User: How does a nanobody grip an exposed helix rich in arginine and lysine, where nonpolar patches lie among charged and hydroxyl-bearing side chains? The target is the bacterial small ribosomal subunit protein bS20.

Target: MPNTRSAAKRVRSSQARRLYNRSIKSRVRTLVKKFEQAVQSGEKELAVERYRAAASALDKAAAKGVVHKNLAARKKSRMATKLASLA

Starting nanobody: QVQLVESGGGLVQPGGSLRLSCAASGFGGGTPQESWVRQAPGEGFEWVSSIFGDGFTNDGDSAKGRFTTSRDDAKNTLYLQMSNLQPEDTGVYYCATIRFSPGGELPVSWGQGTQVTVSS

Model: It has to cover nonpolar surface without leaving polar groups buried and unpaired. The structures and binding outcomes discussed here come from computational prediction, not measurement. Residues are numbered sequentially along each chain, not by an antibody scheme, and each round modifies the best design so far.

User: In the binder's CDR3, F100 lies against target Y20 and K64, while V108 has no lasting contact. What does F100→L/V108→S do to binding?

Model: It strengthens predicted binding, and both substitutions are kept. L100 retains K64 but leaves Y20, S108 grazes target A16, and binder F45 picks up target L19. These small changes don't clearly explain the gain, and neither substitution can be credited alone.

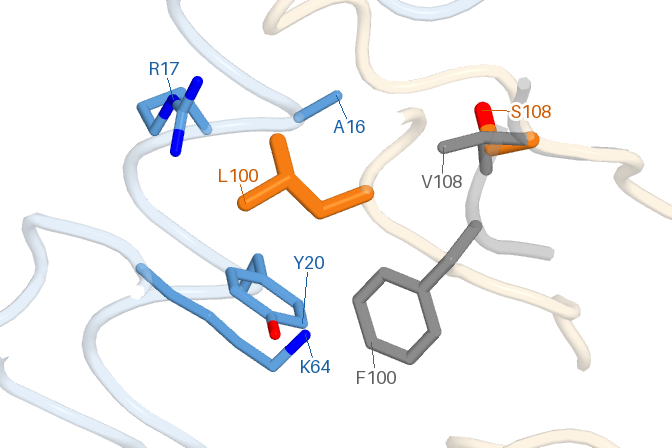
F100→L/V108→S near target A16, Y20 and K64, with old side chains gray, new ones orange and target residues blue. Here and below, any dashes link polar atoms that lie close in one sampled model; some don't hold up in repeat predictions, and the text doesn't count them.

User: Binder Q33, in CDR1, hydrogen-bonds to target S23. Is Q33→L predicted to strengthen or weaken binding?

Model: It is predicted to weaken it greatly, so Q33 stays. The variant has no reliable placement on the target. Leucine cannot make that hydrogen bond, which may matter in this particular design.

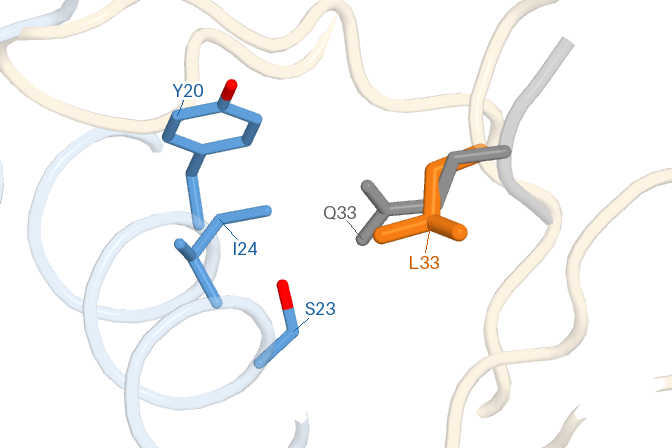
Q33→L near target Y20, S23 and I24.

User: Binder I98, in CDR3, rests against target Y20. Is binding impaired by I98→T?

Model: Yes, predicted binding is impaired, and I98 remains. Threonine still reaches Y20, but being smaller and more polar, it probably covers the ring less well.

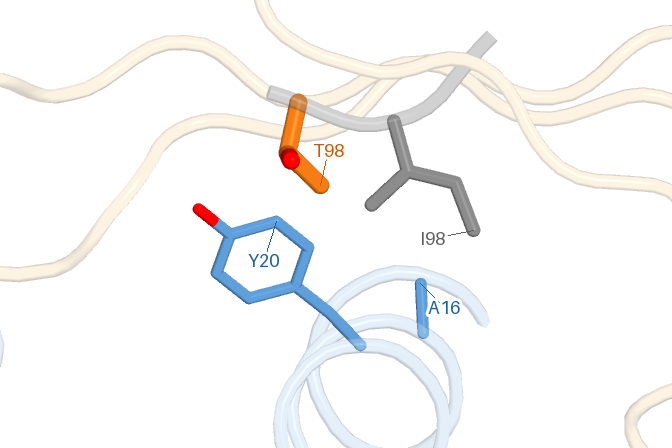
I98→T beside target A16 and Y20.

User: Binder S50, in CDR2, only brushes target S23, and binder L100 touches target K64. Can S50→Y/L100→F be regarded as beneficial?

Model: No, it is predicted to be highly detrimental and is dropped. No convincing complex emerges. Since the starting design accommodates F100, the likelier cause is a bulky tyrosine crowding the helix, though this round doesn't isolate it.

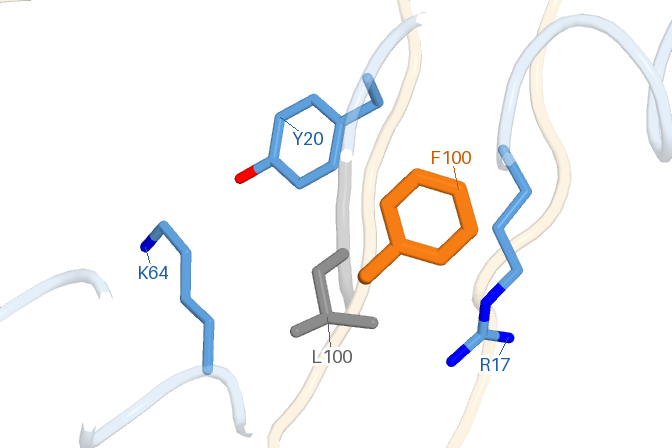
L100→F near target R17, Y20 and K64.

User: Binder N58, in CDR2, hydrogen-bonds to target S26, including its backbone, and T30, and lies against S26 and R27. Is N58→H a gain or a loss?

Model: A large predicted loss, so it is not kept. The binding geometry becomes uncertain. The larger, rigid ring may not fit where asparagine sits so close to the helix.

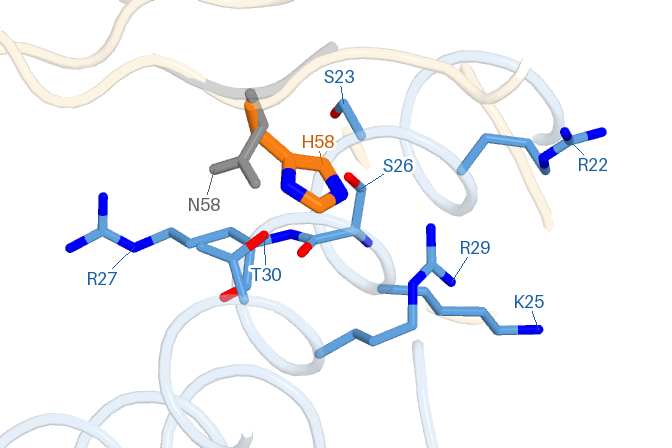
N58→H near target S26, R27 and T30.

User: Binder F52, also in CDR2, covers target I24 and R27. What does F52→Y do to binding?

Model: It sharply weakens predicted binding, and F52 stays. There is no dependable structure to inspect, but the added hydroxyl may be forced into a place without room or a hydrogen-bond partner.

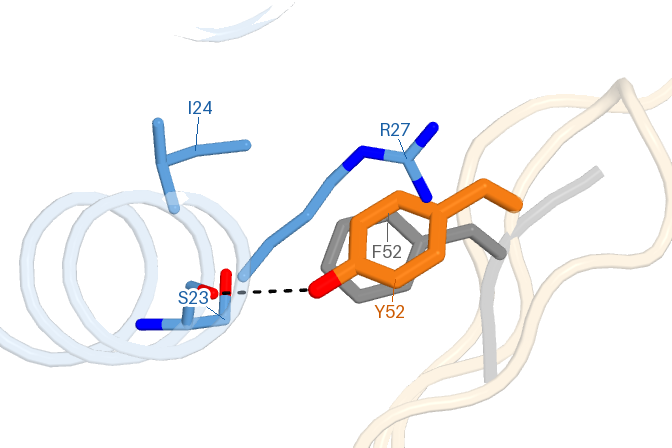
F52→Y beside target S23, I24 and R27.

User: Binder N58 still has its hydrogen bonds to target S26 and T30. Is N58→V predicted to strengthen or weaken binding?

Model: It is predicted to strengthen it, and V58 joins the best design so far. Valine sits against target S26 and R27 without those hydrogen bonds, while binder F45 loses target L19. A compact nonpolar group plausibly fits here and costs less to take out of water. Hydrogen bonds at an interface don't always repay that cost.

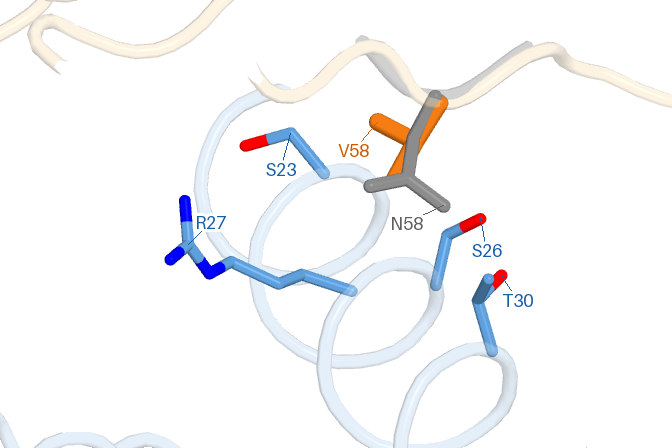
N58→V beside target S26, R27 and T30.

User: Is binding impaired by Q33→D, which replaces the binder glutamine bonded to target S23?

Model: Yes, it is impaired in the prediction, and Q33 is retained. Aspartate finds no lasting contact, perhaps because it is too short and too polar for this spot. Binder F45 gains target R12 but loses its backbone hydrogen bond to target R18, and binder L106 leaves target Y20.

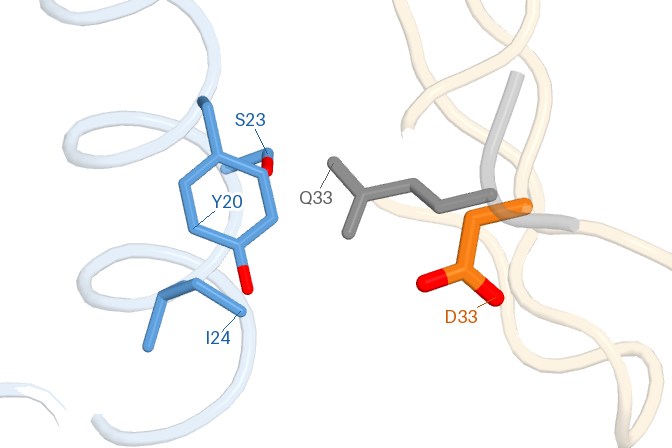
Q33→D near target Y20, S23 and I24.

User: Binder F52 now touches target S23, I24 and R27, and binder V58 touches S26 and R27. Can F52→Q/V58→H be regarded as beneficial?

Model: No, the pair is computed to be severely detrimental and is discarded. It yields no credible bound arrangement. H58 is already damaging by itself, so the cost of losing the aromatic ring at 52 cannot be separated out.

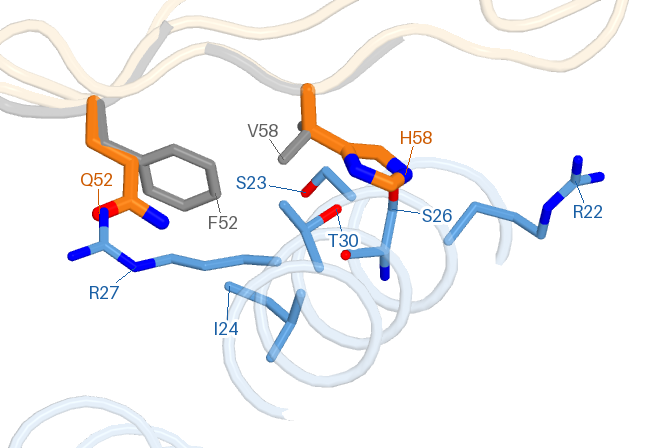
F52→Q/V58→H near target S23, I24, S26 and R27.

User: Binder S108 has no persistent target contact at this stage. Is S108→I a gain or a loss?

Model: A predicted loss, so S108 stays. Isoleucine reaches target A16, but binder F45 loses its backbone bond to target R18, binder F52 leaves target S23, and binder L106 leaves target R17. The added bulk seems to win a local contact by unsettling others.

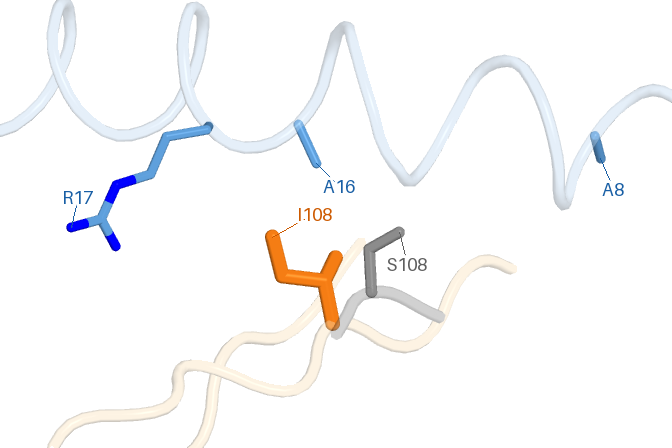
S108→I near target A8, A16 and R17.

User: Binder Q33 still hydrogen-bonds to target S23. What does Q33→L do to binding in the present design?

Model: It strengthens predicted binding and is carried forward. L33 lies against target Y20 and S23, and the nanobody shifts. Binder S50 now hydrogen-bonds to S23, and binder S35 meets target L19. Binder F45 releases target Q15 and R18, and binder W47 leaves S23.

The only sequence difference from the earlier Q33→L variant is V58, so the value of leucine here depends on position 58. Perhaps valine, free of asparagine's directional bonds, permits a shift in which leucine covers Y20 while S50 takes over the polar role.

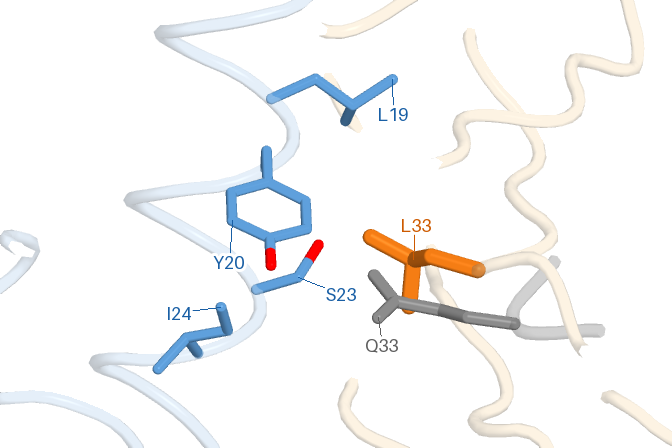
Q33→L near target L19, Y20, S23 and I24.

User: Binder G103 and E105, in CDR3, make no stable target contact. Is G103→S/E105→G predicted to strengthen or weaken binding?

Model: It is predicted to weaken it greatly, and neither is kept. No well-defined complex results. They flank binder G104, whose backbone hydrogen-bonds to target R17, so moving glycines around may disturb the loop. Losing a negative charge near a basic target could also contribute.

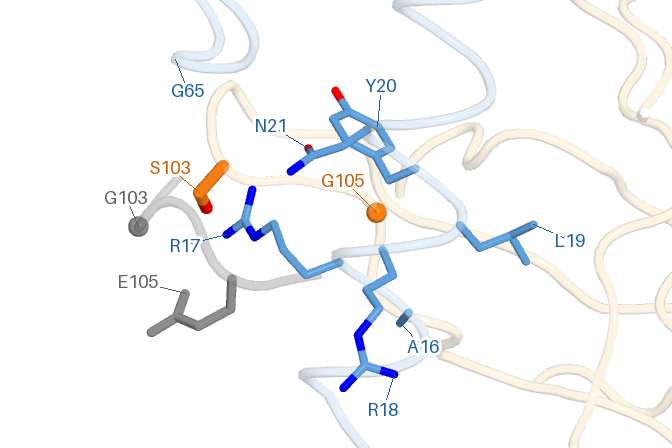
G103→S/E105→G near target R17, Y20 and N21.

User: In the shifted arrangement, binder F52 contacts target S23, I24 and R27. Is binding impaired by F52→Y now?

Model: Yes, predicted binding is badly impaired, and F52 remains. Again the nanobody cannot be placed reliably. The same result in both backgrounds suggests that this patch tolerates the extra hydroxyl poorly.

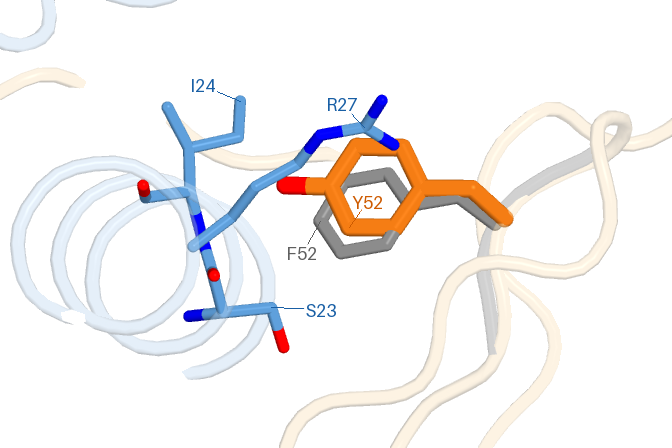
F52→Y with target S23, I24 and R27.

User: Binder T31, in CDR1, has no regular contact with the target. Can T31→I be regarded as beneficial?

Model: No, it is predicted to be inconsequential, so T31 stays. Isoleucine makes no lasting contact either, which probably explains the indifference. Elsewhere, binder W110 trades target V11 for R12.

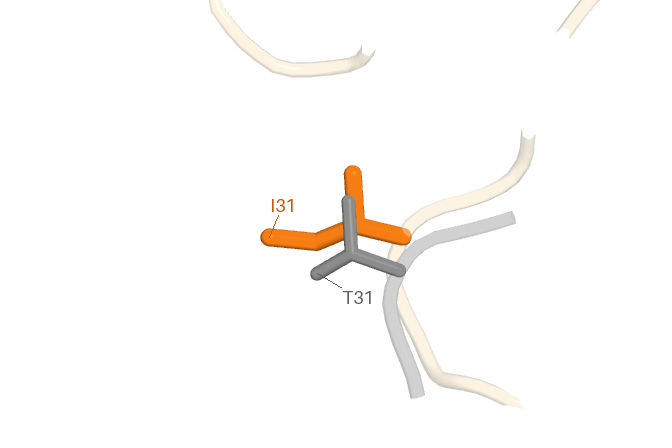
T31→I, with no target residue close enough to be drawn.

User: Binder G29, in CDR1, has no consistent target contact, and neither does E105. Is G29→S/E105→G a gain or a loss?

Model: A heavy predicted loss, and the pair is dropped. No trustworthy binding mode appears. E105→G is common to this pair and the earlier one, which casts suspicion on it through loop shape or charge, but it is never tested alone.

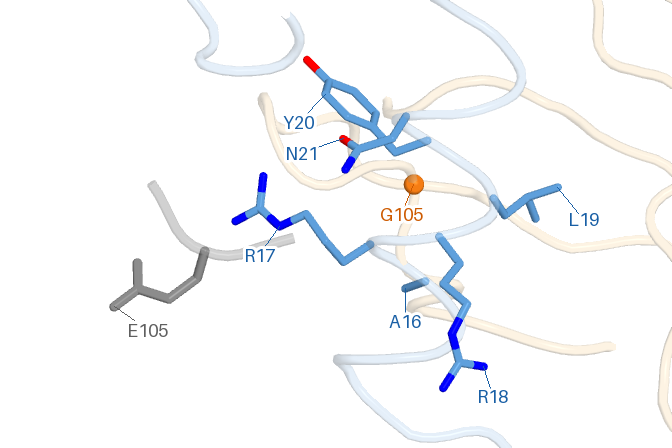
E105→G near target R17, R18 and Y20.

User: Binder V58 touches target S23, S26 and R27, while L106 in CDR3 leans on target R17 and Y20. What does V58→T/L106→S do to binding?

Model: It weakens predicted binding by a wide margin, so V58 and L106 stay. T58 keeps S26 and R27, but S106 has no stable contact. Binder F45 and L100 gain target Q15 and Y20, respectively. Losing leucine's nonpolar cover is a plausible cause, though threonine's hydroxyl may add its own penalty.

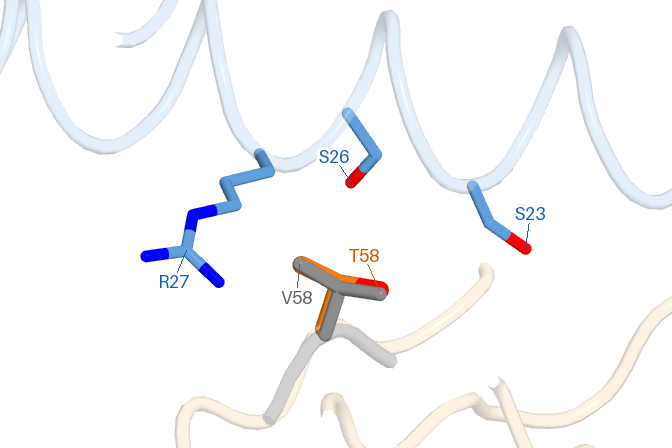
V58→T beside target S23, S26 and R27.

User: Is L106→G alone, removing the binder side chain that meets target R17 and Y20, predicted to strengthen or weaken binding?

Model: It is predicted to weaken it, and L106 is retained. Glycine holds no contact, and the nanobody shifts. Binder F45, L100 and E105 gain target Q15, Y20 and R17, respectively, but binder G104 loses its backbone bond to R17 and binder W110 leaves target V11. Leucine therefore seems to help seat CDR3 on the helix.

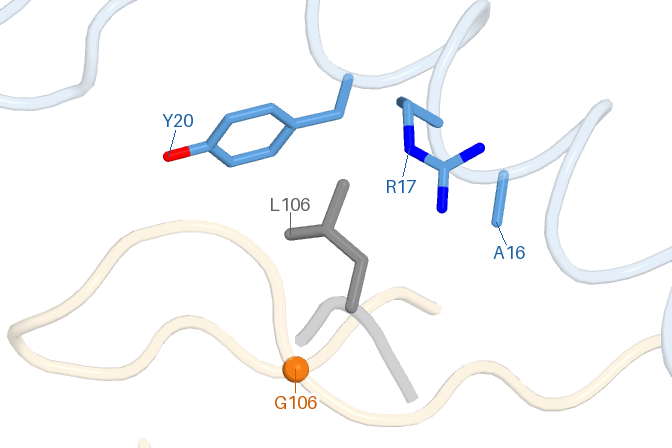
L106→G near target A16, R17 and Y20.

User: Which design is best overall?

Model: The one carrying Q33→L/N58→V/F100→L/V108→S. It is predicted to bind far better than the starting nanobody, and its interface is modelled with confidence.

Final design: QVQLVESGGGLVQPGGSLRLSCAASGFGGGTPLESWVRQAPGEGFEWVSSIFGDGFTVDGDSAKGRFTTSRDDAKNTLYLQMSNLQPEDTGVYYCATIRLSPGGELPSSWGQGTQVTVSS

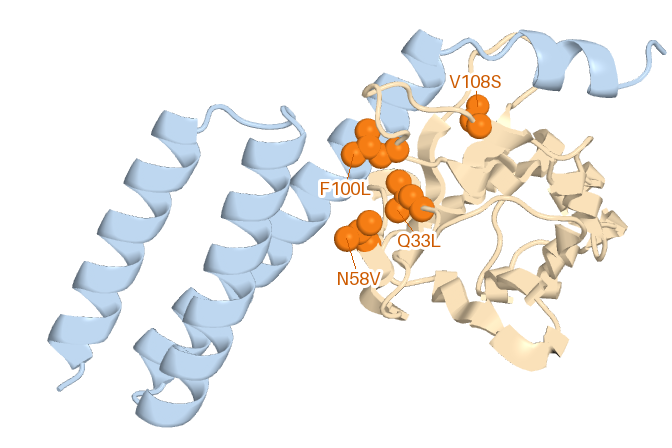
The whole final complex, with the target pale blue, the binder pale orange and side chains that differ from the start as orange spheres.

User: What does this target want from a binder?

Model: The predictions favor a largely nonpolar surface running along the helix. Around target L19 and Y20, that means aliphatic side chains at binder L33, V37, I98 and L106, supported by the framework rings of W47 and W110. Around target R27, it means phenylalanine at binder 52 and compact valine at 58, with binder F56 extending to target T30 and L31. Leucine at 33 is favored only with V58 in place.

Polar contacts complete the modelled interface: binder D54 forms a salt bridge with target R27, binder S50 hydrogen-bonds to target S23, and the backbone of binder G104 bonds to target R17. The roles of D54, F56, G104 and the framework residues rest on modelled contacts alone, since none is substituted, and L100 and S108 are supported as a pair.

In the binder, the predictions argue against tyrosine at 52, histidine at 58, aspartate at 33, isoleucine at 108, and trimming I98 or L106. With less certainty, because the evidence comes from paired substitutions, they also favor keeping position 50 small and leaving the G103 to E105 stretch intact.